# Designing a minibinder for a DUF3783 domain-containing protein

The target is a DUF3783 domain-containing protein from Clostridiaceae.

Target sequence: MSLQNSKTILMYGFSKNDEKIVKGAGRQFNVDGFKIIKDHMTEMKIKDILSGDLEKELREQDTGYFLNEKVILFNNLTDRQISGIMRELKVKMNSMPILAVVTKTSINWSFGYLLSHLLQERAWFEKNKGIST

Starting binder sequence: MSEERRELLRVVNEDGDELTVELIETENPDRVRLRNVFELRRPDGSTRRIVMVLLVAREDVEPNVRFARLVFELGEYGSFEMGGDEPEPEVE

Folding the sequences together gives this model.
């Protein structure tokens, strides 16, 4: 199995204005590959979203759902690129989205499965952020 | 047979904040737990401790550790997501 080797930023749940902010940050750090994940694409595997598989996208159009979440996935970016983009987003956005990297494992997951996993982790984190002394 | 732990990363910044990452072996050789501990200094001298334990595929260890370090450098702990299904309780 080969991974998608393109340097790509995948975005879900942003307004058009916020999409422009994310794309601008990406371009500032030499990333010009972008994919917009739409609600009907939630059952598509990340690798198929990255490849732009239109036939699979059309087949999924009846299964998607809306989630009120903002998510950025980084695919095959360097540490410098990710760090620079995160820094720019922190300055320009009112709140940071959920951030994650695409891995050799998660590239084979559907976006919906990945997002449910990320939301469970965030819920745990939010419940525990006031526990420390 | 028993849980085996090893430290993968320990970094401290100028403010005295600390990130520690440990790898914990599981009964499944293809899956490991990453225990990420962020110890953050408050202005009043007290500390805040955030613990995240993640179950990940062994091949995903390196990208998760690198991402945890990036989050630590930026101080964006509320935006930080790593895969895991067993949060560790804090009882300190």
């Amino acid at each position: 199995m080969s991974l998608q080797n393109s340097k790509t930023i995948l975005m879900y749940g942003f307004s058009k204005n916020d999409e422009k902010i994310v794309k601008g940050a990406g371009r500032q750090f030499n990333v010009d590959g972008f994919k917009i994940i739409k609600d009907h694409m939630t059952e598509m595997k990340i690798k198929d979203i990255l490849s732009g598989d239109l036939e699979k996208e059309l087949r999924e159009q009846d299964t998607g759902y809306f989630l009120n979440e903002k998510v950025i996935l980084f695919n095959n970016l360097t540490d410098r690129q990710i760090s620079g983009i995160m820094r720019e987003l922190k300055v320009k956005m009112n709140s940071m989205p959920i951030l994650a990297v695409v891995t050799k494992t998660s590239i084979n997951w559907s976006f919906g499965y990945l997002l449910s996993h990320l939301l469970q982790e965030r819920a745990w984190f939010e419940k525990n952020k006031g526990i420390s002394t | 047979m028993s849980e085996e732990r090893r430290e993968l990363l320990r970094v401290v910044n100028e403010d005295g904040d600390e990130l520690t990452v440990e790898l914990i072996e599981t009964e499944n050789p293809d899956r490991v737990r990453l225990r990420n501990v962020f110890e953050l200094r408050r202005p009043d001298g007290s500390t805040r401790r955030i613990v995240m334990v993640l179950l990940v595929a062994r091949e995903d260890v390196e990208p998760n550790v690198r991402f945890a370090r990036l989050v630590f450098e930026l101080g964006e702990y509320g935006s930080f997501e790593m895969g895991g299904d067993e949060p560790e309780p804090e009882v300190e």

All structures and binding effects described here are computed predictions, not measurements.

## The binder's helix, fourth strand and loops

Q: The starting binder has no reliably predicted position on the target, so its contacts are unknown. What do E59V in its helix and P87V in a loop do?

A: The predicted effect is negative. With both valines in place the binder still finds no clear position, so contacts cannot explain the result.

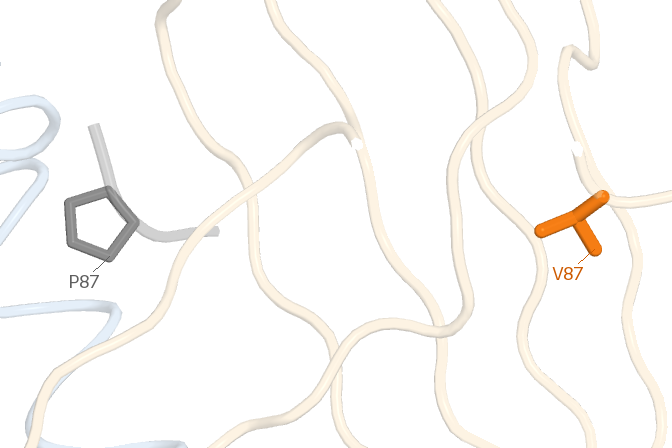
P87V, with the old binder laid onto the new pose, the old side chain gray and the new one orange; target residues, blue in close-ups, are too distant to appear here. Only one of the repeated predictions is pictured each time, with dashes for its possible hydrogen bonds; only those that persist from model to model count as bonds in the text.

Q: What about V51A and M52Y, which shrink one side chain of the fourth strand and make its neighbor aromatic?

A: This pair also has a negative predicted effect, and the placement remains uncertain.

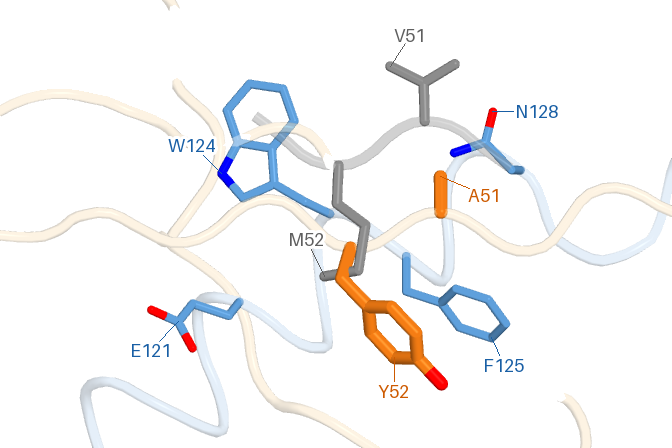
V51A and M52Y, with target E121, W124, F125 and N128.

Q: On the same strand, R49L removes a positive charge and V51I adds a little bulk. How does that design fare?

A: Against the start, the predicted effect is negative. The more hydrophobic strand yields no dependable interface.

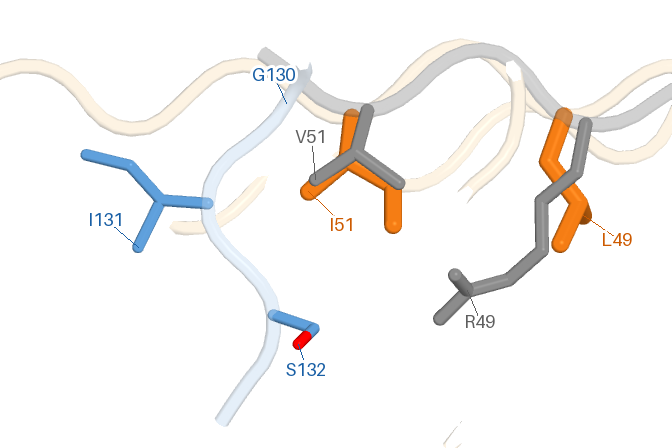
R49L and V51I, with target G130, I131 and S132.

Q: In the binder's loops, E76D shortens an acidic side chain and G83S replaces a flexible glycine. What follows?

A: The prediction is again negative, with no trustworthy contacts to interpret.

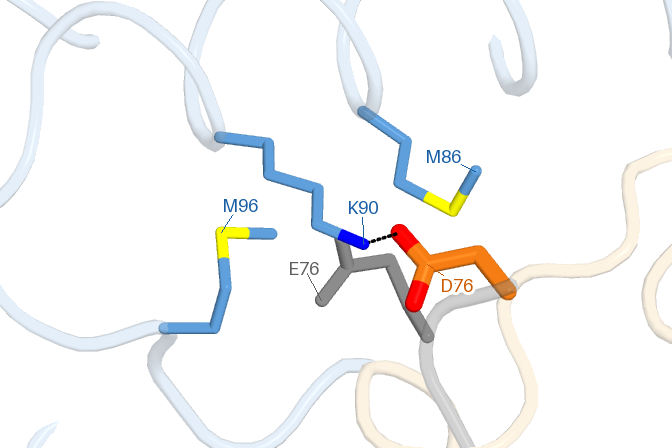
E76D, with target M86, K90 and M96.

Q: What does F67L do, exchanging an aromatic ring in the starting binder's helix for a smaller hydrophobic side chain?

A: Its predicted effect is negative, and the binding mode is still unresolved. The starting sequence remains the working design.

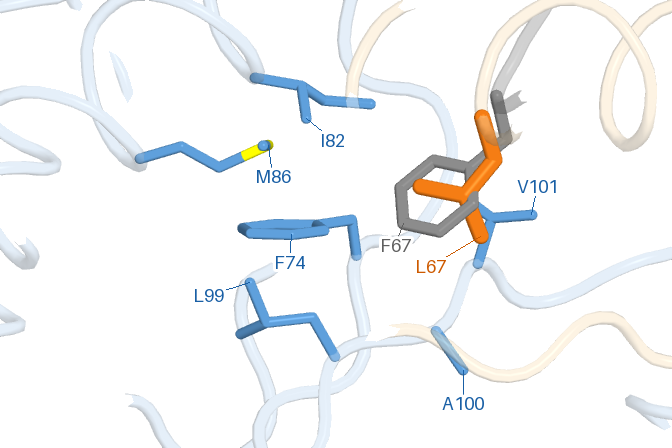
F67L, with target F74, I82, M86, L99, A100 and V101.

Q: Nearby in the helix, N64V replaces a polar amide with a small hydrophobic group. What happens?

A: The predicted effect is strongly positive, and N64V enters the working design. The binder now has a well-defined position, yet its V64 only grazes target T103, too little to explain the gain. Valine may instead help the helix settle against the rest of the binder, positioning other residues for the target.

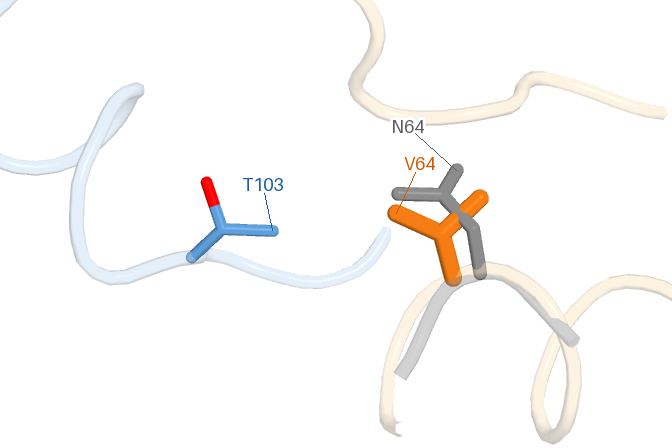
N64V, with target T103.

Q: Binder F67 now rests in a hydrophobic patch of target F74, I82, M86, L99, A100 and V101. What does F67I do there?

A: It has a large negative predicted effect. Isoleucine packs against target V101 alone, perhaps because branching next to the backbone keeps it from reaching into the patch as the ring does.

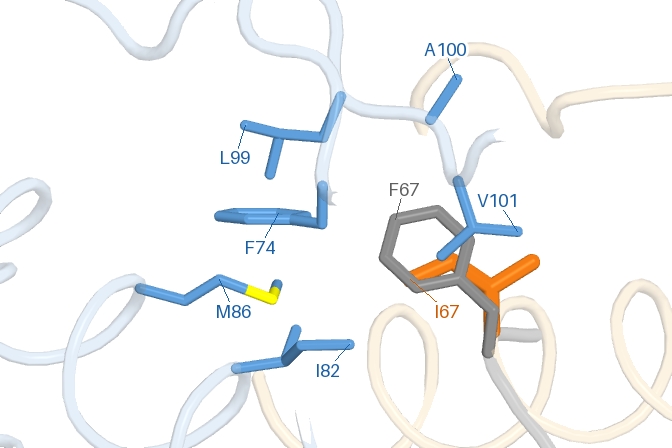
F67I, with target F74, I82, M86, L99, A100 and V101.

## Around target E121 and L99

Q: Binder M52, on the fourth strand, lies against target W124 and F125, while loop residue M82 hydrogen-bonds through its backbone to target E121. What comes of M52F with M82F?

A: Together they are negative in the prediction. Binder F52 keeps both aromatic partners and adds target E121, and F82 keeps the backbone bond. These contacts do not explain the decline, and neither mutation can be singled out.

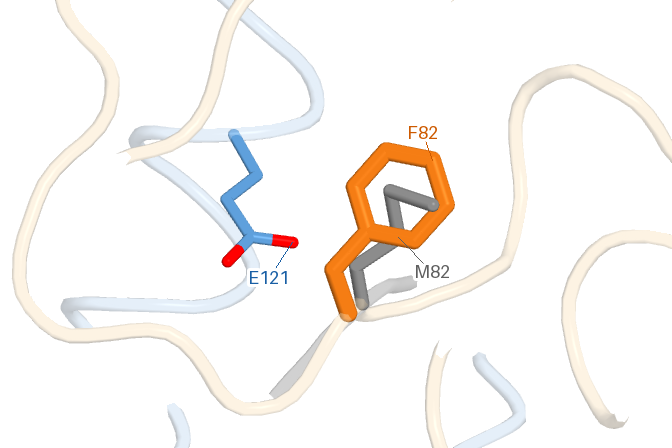
M82F, with target E121.

Q: In the binder's loop, G78 brushes target R122, and E81 sits against target I98 and L118. How do G78D and E81A fare?

A: The predicted effect is positive, and both join N64V in the working design. Binder D78 forms a salt bridge with target K129, although it also approaches the like-charged E126. Binder A81 makes a backbone-to-backbone hydrogen bond with target L99 and packs against L118 and E121. Elsewhere, binder E76 gains contact with target K90.

Removing a charge from hydrophobic surroundings may let the loop lie closer to the target's strand, and the salt bridge may help too. Their separate shares are unknown.

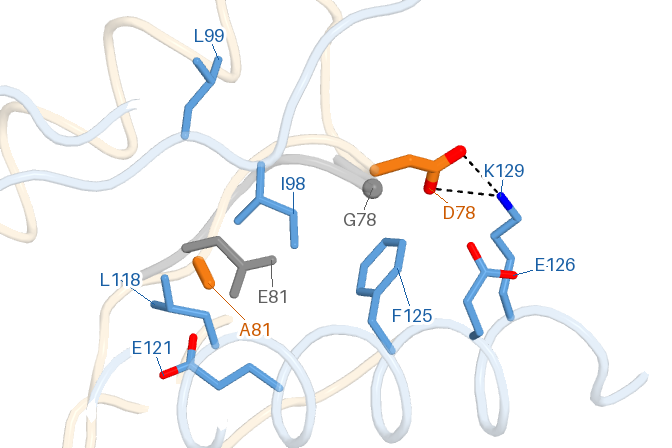
G78D and E81A, with target I98, L99, L118, E121, F125, E126 and K129.

## The hydrophobic patch around target F74 and M86

Q: Binder F67 still touches target F74, I82, M86, L99, A100 and V101. What does F67L do in this background?

A: Here the predicted effect is positive, and L67 is carried forward. Leucine retains only target F74, A100 and V101, but binder M52 now meets target E121, and binder R66 packs against target D79. The smaller side chain may let the whole binder seat more comfortably. The same mutation is negative in the starting sequence, which suggests that its value depends on an established interface.

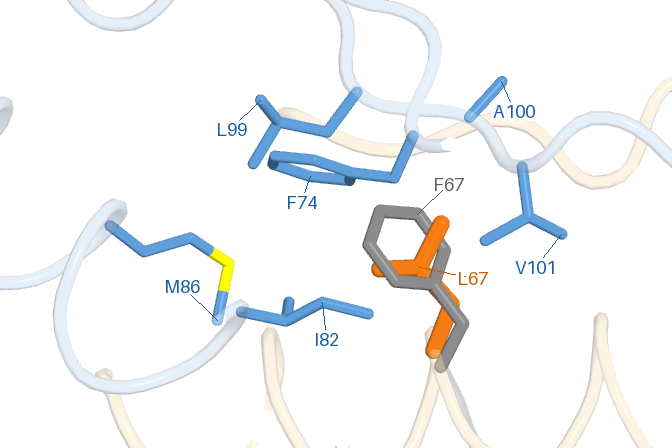
F67L, with target F74, I82, M86, L99, A100 and V101.

Q: With binder L67 against target F74, A100 and V101, what is the effect of L67H?

A: The prediction is strongly negative. Histidine keeps those partners, touches target L99 and hydrogen-bonds to its backbone. However, binder S79 and A81 lose their backbone pairing with L99, with S79 bonding to the backbone of target P97 instead. Binder D78 also loses its backbone bond to target R122. The polar ring probably competes with the binder's own loop for the target's strand.

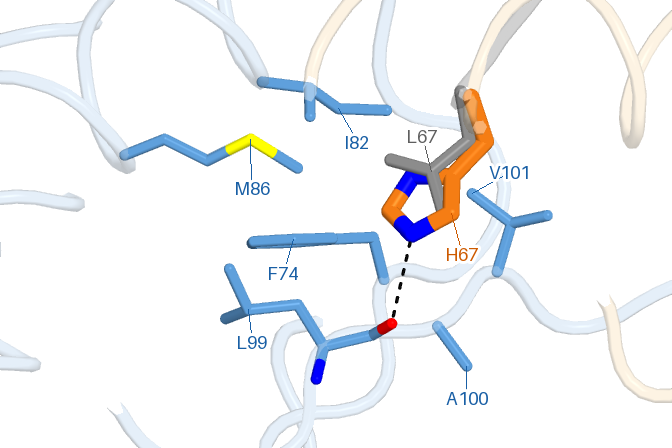
L67H, with target F74, I82, M86, L99, A100 and V101.

Q: One helical turn along, binder V71 contacts target M86. What does V71I change?

A: A negative effect is predicted, so valine stays. Isoleucine keeps target M86 and also reaches L99. The added bulk may crowd the place where the binder's loop meets the target's strand.

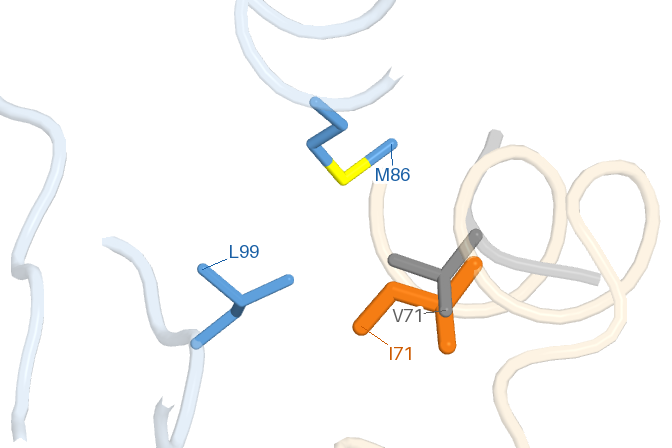
V71I, with target M86 and L99.

## Along the target's helices

Q: Near the binder's C-terminus, P89 leans on target W124. How does P89E fare?

A: The predicted effect is about neutral, and the working design keeps proline. Glutamate only skims target W124 and N128, and binder R48 loses its hydrogen bond to the backbone of target K129. These peripheral contacts appear to contribute little.

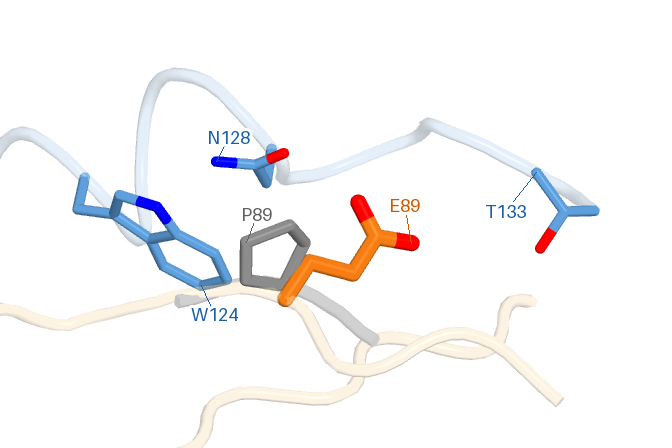
P89E, with target W124, N128 and T133.

Q: Binder L74, in the helix, lies against target M86, R87 and K90, and its backbone hydrogen-bonds to K90. What happens with L74A?

A: Essentially no change is predicted, and leucine is retained. Alanine gives up the packing but preserves the backbone bond, so the large side chain seems dispensable despite its contacts.

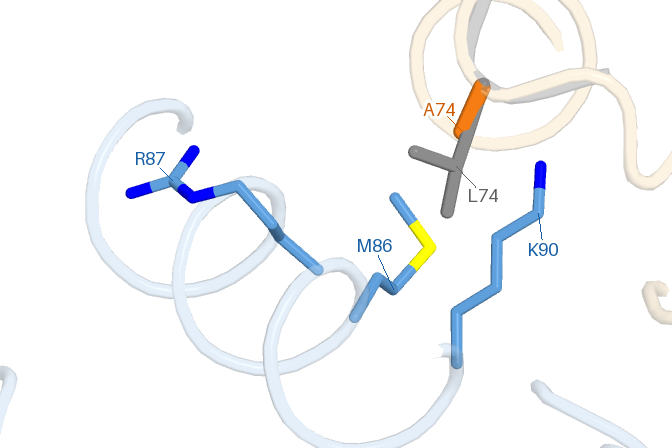
L74A, with target M86, R87 and K90.

Q: Binder E59 rests against target K104, while binder A81 pairs with the backbone of target L99 and touches L118 and E121. What do E59A and A81N do?

A: Their predicted effect is strongly negative. Binder A59 hardly reaches target K104. Binder N81 keeps target L118, but no longer packs against E121, and a different hydrogen bond to the L99 backbone replaces the backbone pairing. Packing of binder M52 and R66 against target E121 and D79, respectively, disappears, as does the bond from binder D78 to target R122. Binder D85 gains a backbone bond to target H117.

As with L67H, a polar side chain may be disturbing the loop beside target L99, although E59A could share the blame.

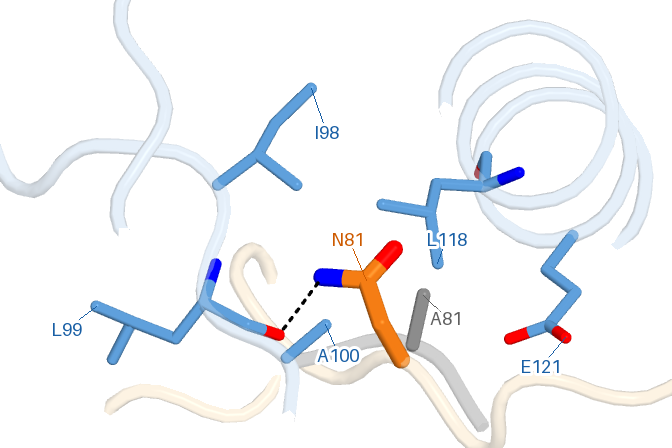
A81N, with target I98, L99, A100, L118 and E121.

Q: Binder L54, on the fourth strand, touches target E121, and binder V71 touches target M86. What results from L54K with V71M?

A: The pair has a large negative predicted effect. Binder K54 forms a salt bridge with target E121, and M71 reaches target L99 as well as M86. Meanwhile, packing is lost between binder M52 and target E121, binder L67 and target F74, and binder E76 and target K90. The longer side chains may push the surfaces apart. That would fit V71I, but the lysine's contribution cannot be separated.

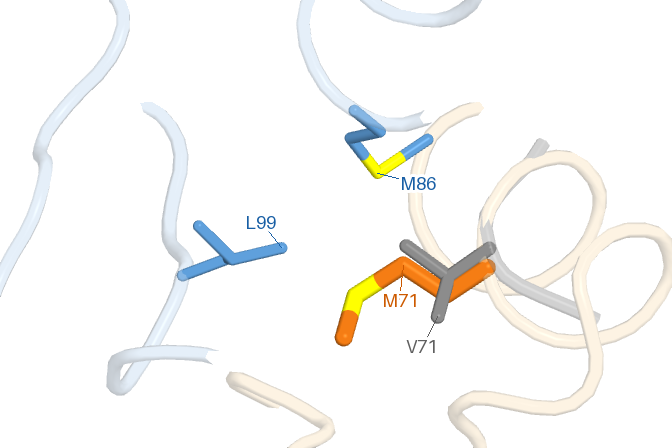
V71M, with target M86 and L99.

## The whole interface

The best design carries N64V, F67L, G78D and E81A. Their combined predicted effect is strongly positive relative to the start, and the interface is modelled with confidence.

Best binder sequence: MSEERRELLRVVNEDGDELTVELIETENPDRVRLRNVFELRRPDGSTRRIVMVLLVAREDVEPVVRLARLVFELGEYDSFAMGGDEPEPEVE

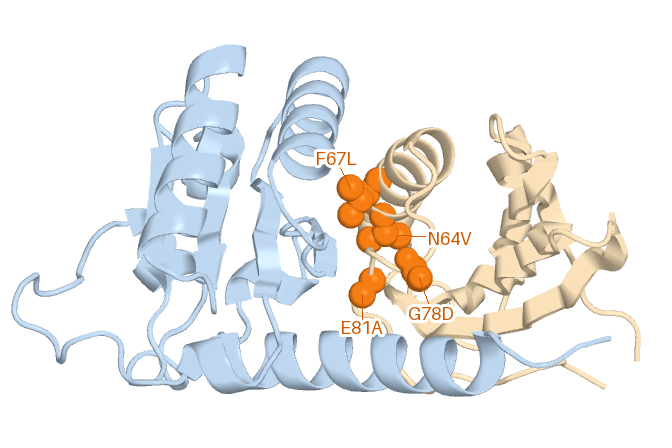
The whole final complex, with the target pale blue, the binder pale orange and the side chains that differ from the start as orange spheres.

In the binder's helix, the predictions favor modestly sized hydrophobic side chains. Valine at 64 brings a defined binding mode with little direct contact. Leucine at 67 suits target F74, A100 and V101 better than phenylalanine once the interface is established, while isoleucine and histidine fare much worse. Valine is preferred to isoleucine at 71, against target M86. Around this core, binder R66 and R69 form salt bridges with target D79, and binder D60 hydrogen-bonds to target T103 and T105, though no mutation tests these residues.

In the loop, the predictions favor keeping the backbones of binder S79 and A81 paired with target L99, with a small side chain at 81 alongside an aspartate at 78 that reaches target K129. On the fourth strand, the favored design retains nonpolar M52 and L54 against the target helix that carries E121. Binder positions 74 and 89 appear more tolerant.

The predictions argue against polar side chains that compete for the backbone of target L99, and against extra bulk at binder position 71. They also disfavor a new hydrogen bond or salt bridge that comes at the cost of backbone pairing or packing elsewhere.